Mutating a helical minibinder against DNA polymerase III subunit chi

The target was the chi subunit of DNA polymerase III, the bacterial replicative polymerase, from Halioxenophilus.

Target sequence: MTQVDFYVLSAASIEARLGFAARLGEKILNGRHQLVIATPNADLGQQLSEQLWHLRPDAFIAHSLVDETSQQNDPVLVCQTTPPAHCHDVLINLTDTLLEHCFSRFNRVVEIVVQEPSILAQTREAYQFYKARSYPIRTHRLDV

Starting binder, 74 residues: MSFHEKVQNALKKLSSEERKIFLQYKKDLKKSLYKKYKAKGYSAEEIKEIFEKKVDNIIETGGVEKIIEERKKQ

Co-folded model of the target and the binder:
């Protein structure tokens, strides 16, 4: 059954949300997991890619920007809507919707909350959705 | 000495401005190597090792200062 993790940040910006996703992504890869990050649009996908390349001087986070049909097997895949069908490990959801058609294929789903009103509203809805369906939820509150 | 430690030691010798220039160079190097070797069928792990060897060689041969000087001319 999919494990759901919410990371609640004190920061309020979209940039902070992307930065945290990149840092969490490195930690996930160090645990030798495959990661998909879904962004709401191609521009934010490109911004995330730049942060992954610039993460730390000695880091190397190999990733590809992909669509649903991709056969790429890089450790990190960045998509906008539906993740590639072969991916079942970790999903970070940065979209403005619930990924209702595919999230349950993943072992772990991550939601990242910043103190921006529209993201608060969307992630609050996501929390209620997972809770109503009895998914196991962990909440991590961070002063970042 | 680990790769992380070598990189940190090399950065200590640089000013804040020089660090920004070299970090941008390293970002560009990562992207360039990934594009080149991915096209040749190398794995992400193999390309990471190529990246680390290149940076190690740059540090060992005094190439960090040369790179910074080259980028300041641009």
């Amino acid at each position: 059954m999919t494990q759901v993790d919410f990371y609640v940040l004190s920061a309020a910006s979209i940039e902070a949300r992307l930065g945290f996703a990149a840092r969490l992504g490195e930690k996930i890869l160090n645990g030798r997991h495959q990661l998909v990050i879904a962004t709401p649009n191609a521009d934010l996908g490109q911004q995330l890619s730049e942060q992954l390349w610039h993460l730390r001087p000695d880091a190397f986070i190999a990733h590809s920007l992909v669509d649903e049909t991709s056969q790429q097997n890089d450790p990190v895949l960045v998509c906008q809507t539906t993740p590639p069908a072969h991916c079942h490990d970790v999903l970070i959801n940065l979209t403005d919707t619930l990924l209702e058609h595919c999230f349950s294929r993943f072992n772990r789903v991550v939601e990242i909350v910043v103190q921006e009103p529209s993201i608060l509203a969307q992630t609050r809805e996501a929390y209620q959705f997972y809770k109503a369906r009895s998914y196991p939820i962990r909440t991590h509150r961070l002063d970042v | 000495m680990s790769f992380h430690e070598k990189v940190q030691n090399a950065l200590k010798k640089l000013s804040s401005e020089e660090r920004k220039i070299f970090l941008q160079y390293k970002k560009d190097l990562k992207k360039s190597l990934y594009k080149k070797y991915k096209a040749k069928g190398y794995s992400a792990e193999e390309i990471k090792e190529i990246f680390e060897k290149k940076v190690d060689n740059i540090i060992e041969t005094g190439g960090v200062e040369k790179i910074i000087e080259e980028r300041k001319k641009q």

The site on chi ran from a helix bearing Glu50, Trp53 and His54, through a loop containing Pro57, Asp58 and Phe60, to another loop with Gln72, Asp74 and Pro75. It thus mixed aromatic surfaces with acidic side chains. The binder laid its second helix across this patch, with its first helix beside chi's Asp58 and its third against Phe60 and Pro75.

All structures and binding effects described here were predicted by computation, and none was measured. Each round mutated the reference, meaning the best design up to that point, and was judged against it.

Round 1 tried K48M in the binder's third helix and gave a large predicted loss. Lys48 had rested against chi's Phe60, and with methionine there the binder could not be placed reliably. Methionine keeps a long, flexible chain, so the missing charge may have mattered, although the lysine had shown no salt bridge to the target.

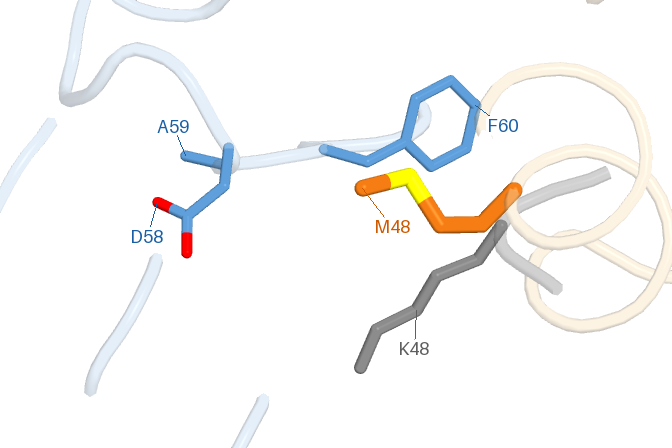
K48M beside chi's Asp58, Ala59 and Phe60, with the old side chain in gray, the new one in orange and target residues in blue. Each close-up shows one of several predicted models, with close polar atoms joined by dashes; the discussion ignores those that don't recur across predictions.

In round 2, K27M in the second helix brought a large predicted loss. Methionine still lay against chi's Trp53 and His54 but could not reproduce the lysine's salt bridge to Glu50, and the binder's Val7 came away from Asp58. The likely trouble was giving up a charge pair with nothing in return.

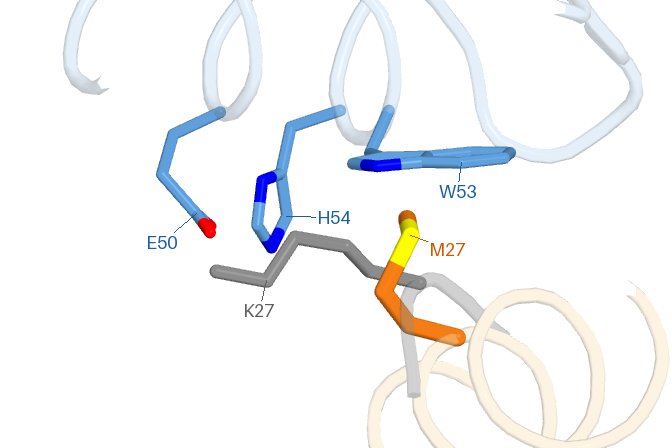
K27M with chi's Glu50, Trp53 and His54.

Y34H, in round 3, produced a large predicted loss. From the second helix, Tyr34 had nestled among chi's Trp53, Phe60 and Ala62 while hydrogen bonding to Asp74. The mutant had no dependable binding mode, perhaps because the smaller, more polar histidine could neither fill that space nor reach the aspartate.

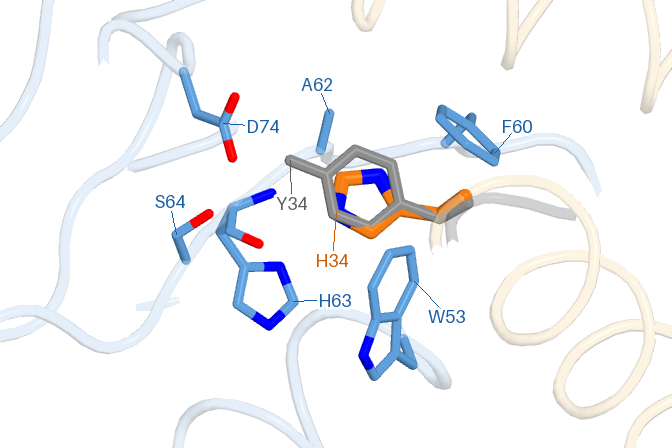
Y34H laid onto the reference pose, among chi's Trp53, Phe60, Ala62 and Asp74.

Round 4 made V7Y in the first helix, and the predicted loss was large. Valine had touched chi's Asp58, whereas tyrosine lay against Pro57. The binder's Leu11 lost its contact with that proline, while Lys30 gained a hydrogen bond to its backbone. The bulky ring may have crowded a loop that valine fitted comfortably.

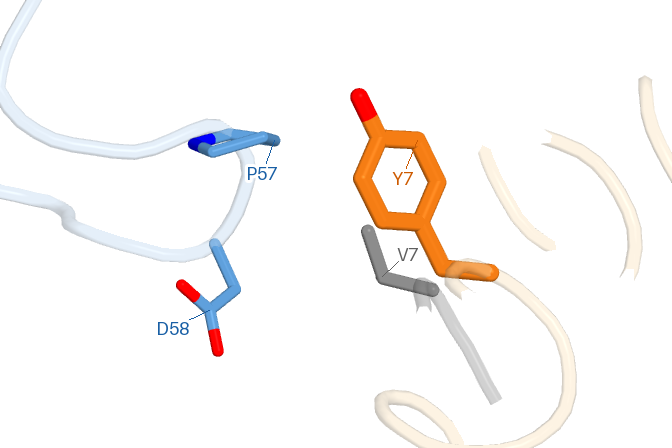
V7Y next to chi's Pro57 and Asp58.

With K31R in round 5 came a large predicted loss. Lys31, on the second helix, had paired with chi's Glu50 and leaned on Trp53. Arginine preserved the charge, yet no convincing complex emerged, which suggested that side-chain shape mattered here too.

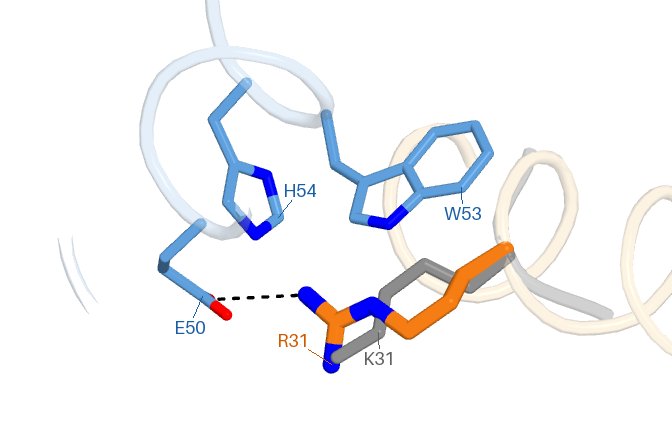
K31R near chi's Glu50, Trp53 and His54.

Round 6 tested K30R, one residue earlier, for another large predicted loss. Lys30 had lain against chi's Trp53 and Phe60 and hydrogen bonded to the backbone of Trp53, Arg56 and Ala59. The mutant's placement was uncertain. A compact ammonium group can sit among converging carbonyls, where arginine's broad, flat guanidinium probably did not fit.

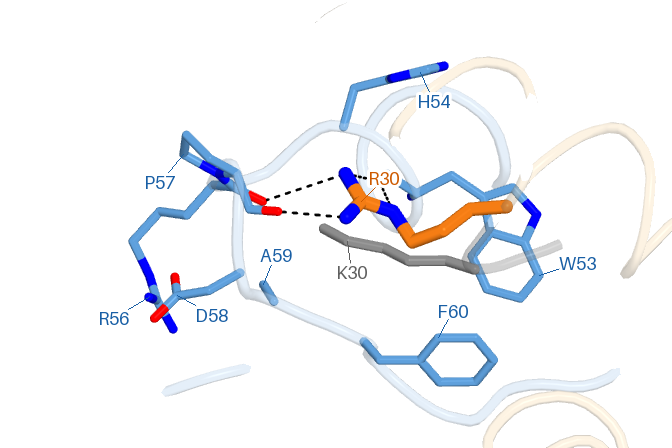
K30R with chi's Trp53, Arg56, Ala59 and Phe60.

K48W followed in round 7 and led to a large predicted loss. Where the binder's lysine had met chi's Phe60, tryptophan left no well-defined complex. An indole might seem a natural partner for phenylalanine, but it may have been too bulky for this spot.

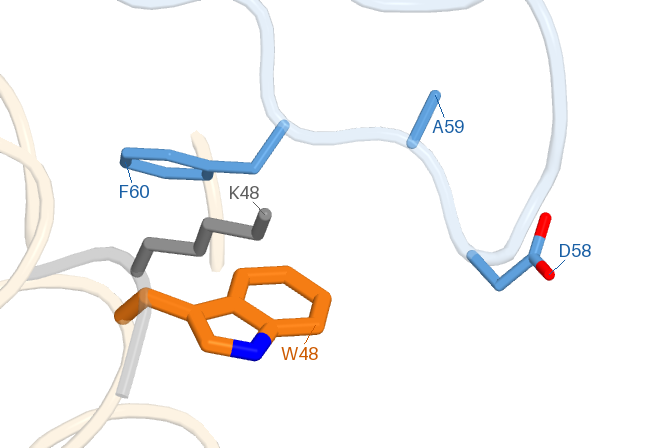
K48W beside chi's Asp58, Ala59 and Phe60.

In round 8, the first-helix mutation H4I caused a large predicted loss. His4 had both touched chi's Asp58 and hydrogen bonded to it, and the mutant could not be positioned with confidence. Isoleucine has no side-chain donor, so it presumably made a poor neighbor for the carboxylate.

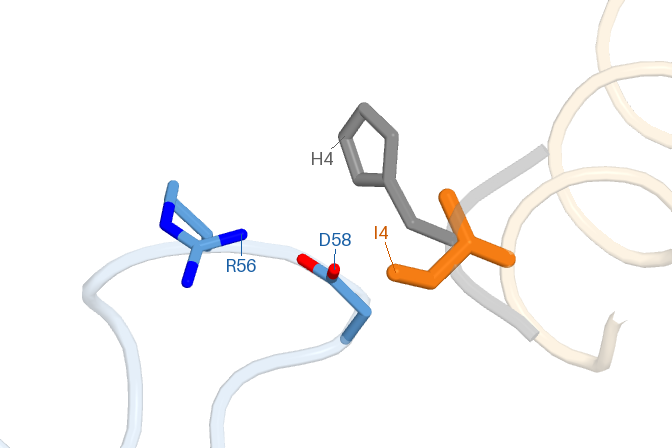
H4I with chi's Arg56 and Asp58.

Round 9 introduced K38A, at a large predicted loss. Lys38 had reached from the second helix to form a hydrogen bond with chi's Gln72 and a salt bridge with Asp74. Alanine can do neither, and the lack of a reliable pose suggested that this end of the helix needed its polar tether.

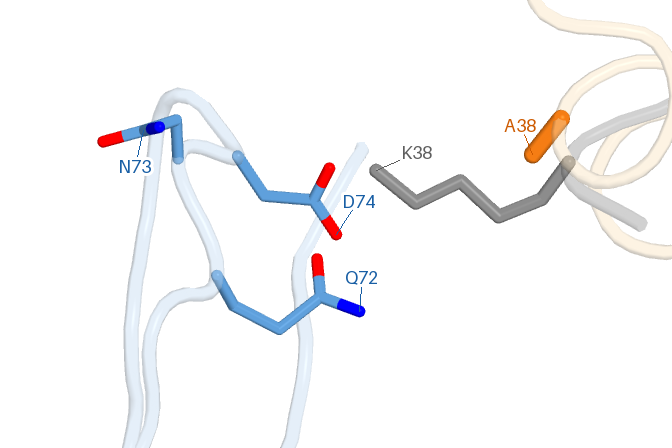
K38A facing chi's Gln72, Asn73 and Asp74.

For K31A in round 10, the result was a large predicted loss. A methyl group could replace neither the charge facing chi's Glu50 nor the chain lying on Trp53, and the binding mode became unclear. Since arginine had also failed, the position seemed to need both lysine's charge and its slender shape.

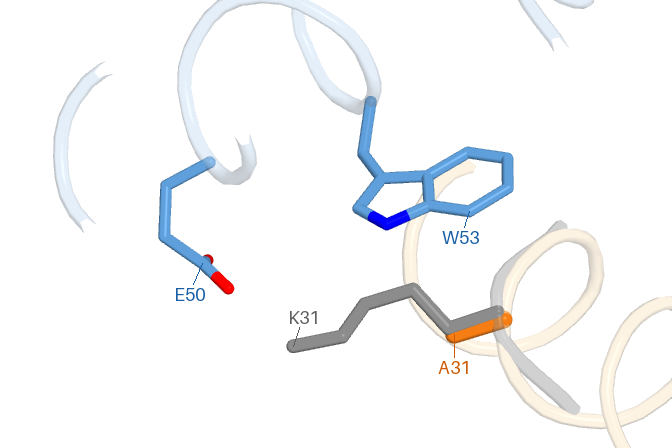
K31A superimposed on the reference pose, beside chi's Glu50 and Trp53.

Round 11 made L23D in the second helix and gave a predicted gain, so this design became the reference. Aspartate stayed against chi's Pro57, as leucine had, but the contacts around it changed. The binder's Lys26 traded its hydrogen bond to the Pro57 backbone for a salt bridge with chi's Asp58, and Lys30 picked up a bond to that backbone. Meanwhile the binder's His4 and Leu11 lost their packing against Asp58 and Pro57, respectively. The benefit was probably indirect, arising from better placed lysines, since the new carboxylate made no polar contact with chi itself.

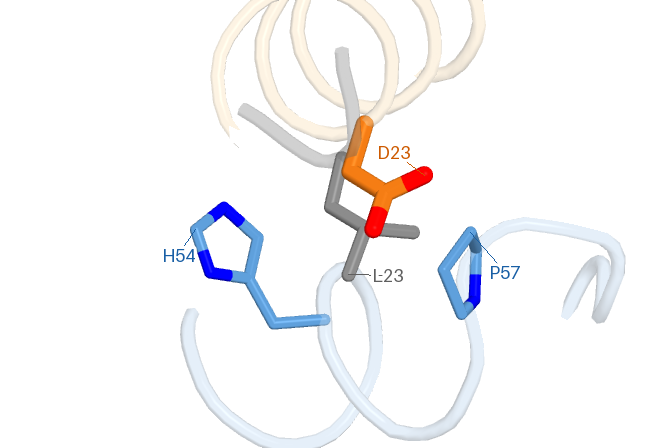
L23D near chi's His54 and Pro57.

Q8L, added to the L23D design in round 12, resulted in a predicted loss. Gln8 in the first helix had only grazed chi's Asp58, and leucine made no persistent contact with the target. So small a change at the interface did not explain the outcome.

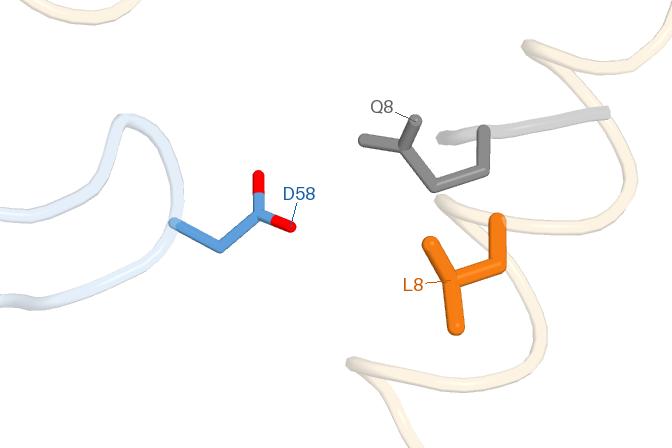
Q8L and chi's Asp58.

In round 13, F51V in the third helix gave a predicted loss. Valine still touched chi's Phe60, but much of the recent rearrangement was undone. The binder's Lys26 lost its salt bridge to Asp58, Lys30 lost its bond to the Pro57 backbone, and Asp23 came off that proline. Packing gained by the binder's His4, Leu11 and Lys26 evidently did not compensate. The larger ring may have helped set how the helices sat over the loop.

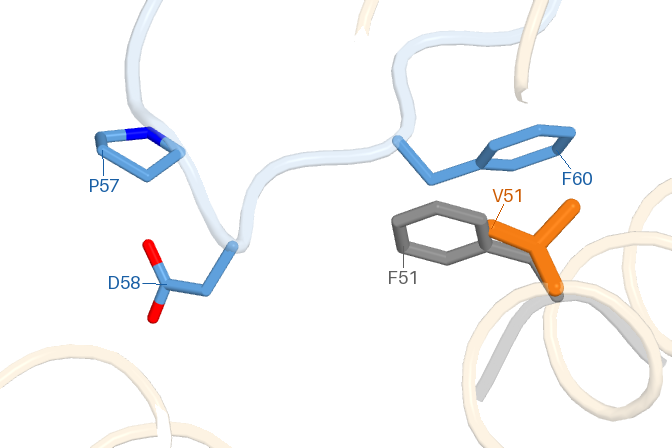
F51V with chi's Pro57, Asp58 and Phe60.

Round 14 tested K27Y, which brought a predicted gain and joined L23D in the reference. Lys27 had paired with chi's Glu50 and touched His54. Tyrosine gave up the salt bridge but spread across Trp53, His54, Arg56 and Pro57, and hydrogen bonded to the His54 backbone. Elsewhere, the binder's Tyr34 gained hydrogen bonds to chi's Ser64 and the backbone of His63, and His4 settled back against Asp58. Methionine had sacrificed the same salt bridge, albeit before L23D, so the difference plausibly lay in tyrosine repaying the cost with a broad ring and a hydrogen bond.

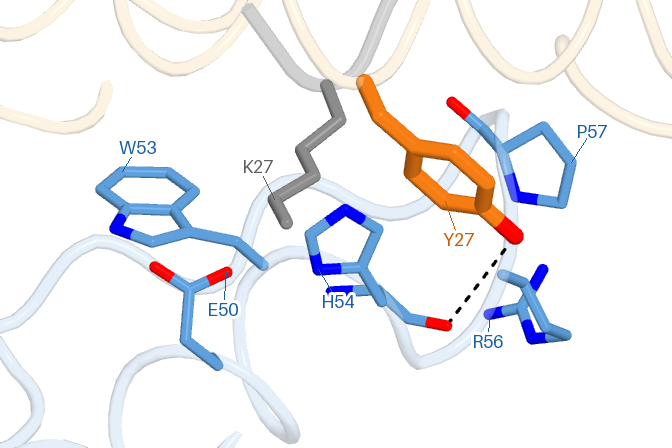
K27Y among chi's Glu50, Trp53, His54, Arg56 and Pro57.

K48F, made on the double mutant in round 15, led to a large predicted loss. Phenylalanine kept the contact with chi's Phe60, but the binder's Tyr27 parted from Trp53, and Tyr34 lost its bonds to Ser64 and the His63 backbone. Accommodating a rigid ring on the third helix may have shifted the second.

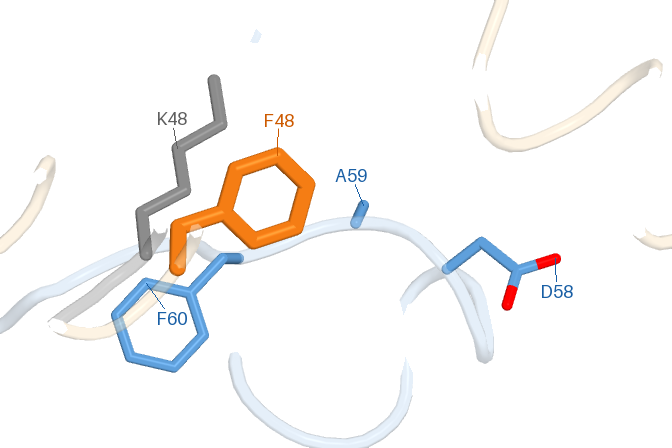
K48F beside chi's Asp58, Ala59 and Phe60.

Round 16 tried K30Y, and a large predicted loss followed. The binder's Lys30 had by then been bonded to the backbone of chi's Trp53, Arg56, Pro57 and Ala59, and with tyrosine no trustworthy complex was found. Like arginine, a phenol apparently could not stand in for a small charged group surrounded by carbonyls.

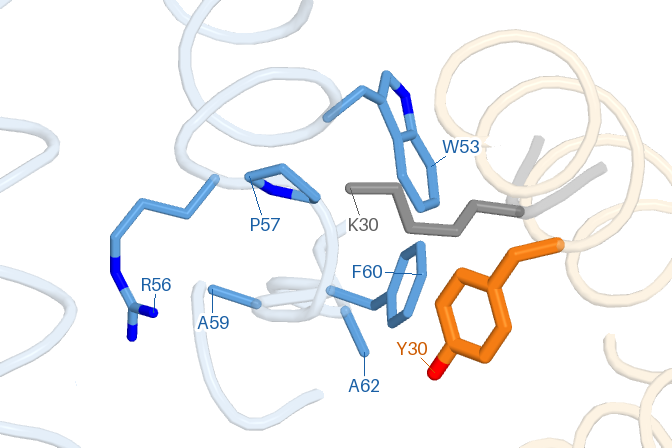
K30Y with chi's Trp53, Arg56, Pro57, Ala59 and Phe60.

In round 17, K48Y produced a large predicted loss. Tyrosine also maintained the contact with chi's Phe60, but packing disappeared between the binder's His4 and Phe51 and chi's Asp58, and between the binder's Tyr34 and chi's Asp74. The details differed from those with phenylalanine, yet again a ring here seemed to disturb the fit elsewhere.

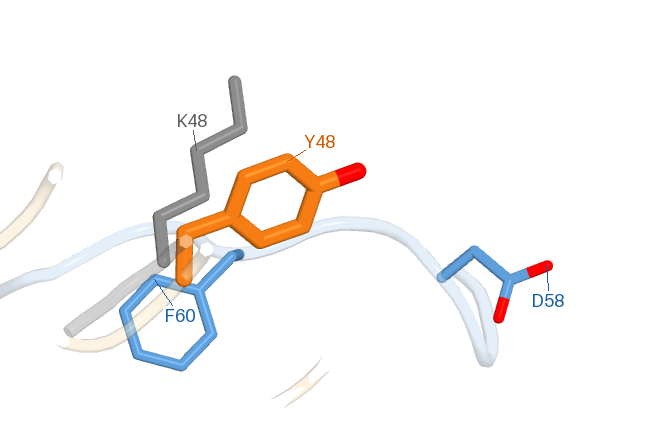
K48Y next to chi's Asp58 and Phe60.

Q8M in round 18 left predicted binding essentially unchanged, and the reference was kept. The glutamine's glancing contact with chi's Asp58 gave way to no lasting contact at all. That fitted a peripheral position, though the contacts did not reveal why leucine had cost something in the earlier design.

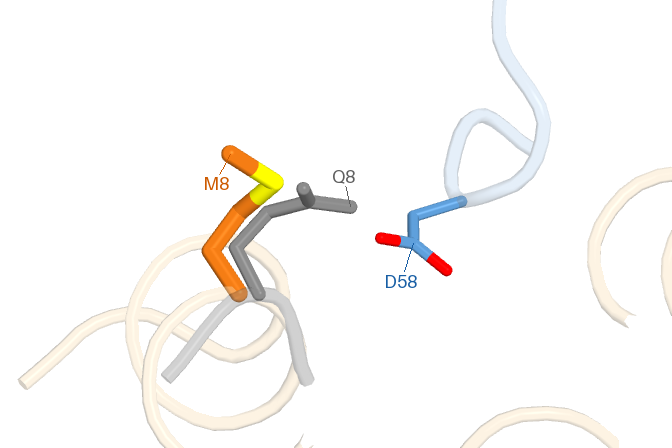
Q8M and chi's Asp58.

Round 19 applied K48M to the double mutant, with no appreciable predicted gain or loss, so it was not adopted. Methionine lay against chi's Phe60 as lysine had, although the binder's Tyr34 lost its packing against Asp74 and its bonds to Ser64 and the His63 backbone. The same mutation had been very costly in the starting design. Perhaps the improved interface could absorb the loss of this charge, provided the side chain remained flexible.

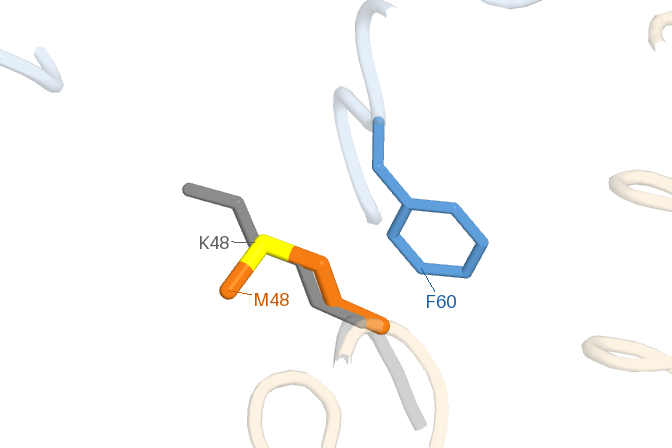
K48M against chi's Phe60.

The best design was therefore the one from round 14, carrying L23D and K27Y. It showed a large predicted gain over the start, and its interface was modelled with confidence.

Final binder: MSFHEKVQNALKKLSSEERKIFDQYKYDLKKSLYKKYKAKGYSAEEIKEIFEKKVDNIIETGGVEKIIEERKKQ

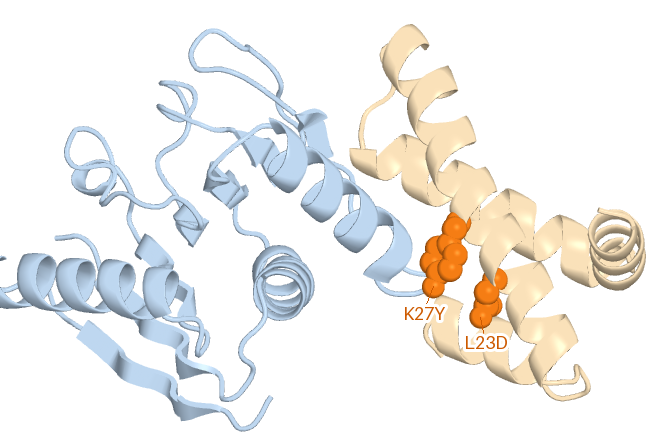
The final complex, with chi in pale blue, the binder in pale orange and the side chains from L23D and K27Y as orange spheres.

Taken together, the predictions favored a binder whose second helix offered lysines to chi's acids and backbone carbonyls, and tyrosines to its aromatic patch. The binder's Lys30 engaged the backbone between chi's Trp53 and Ala59, while Lys26, Lys31 and Lys38 paired with Asp58, Glu50 and Asp74, respectively. The binder's Tyr27 and Tyr34 each combined packing around chi's Trp53 with hydrogen bonding, and aspartate was preferred to leucine at position 23. On the flanking helices, the favored residues were a hydrogen-bonding histidine at 4, a small valine at 7, a flexible chain at 48, most dependably lysine, and a full phenyl ring at 51.

The predictions argued against aromatic rings at binder positions 7, 30 and 48, arginine in place of Lys30 or Lys31, and smaller side chains at 31, 34, 38 or 51. They also disfavored isoleucine at 4, leucine at 8 and methionine at 27. On this surface, giving up a salt bridge paid off only where the replacement brought both wider packing and a hydrogen bond of its own.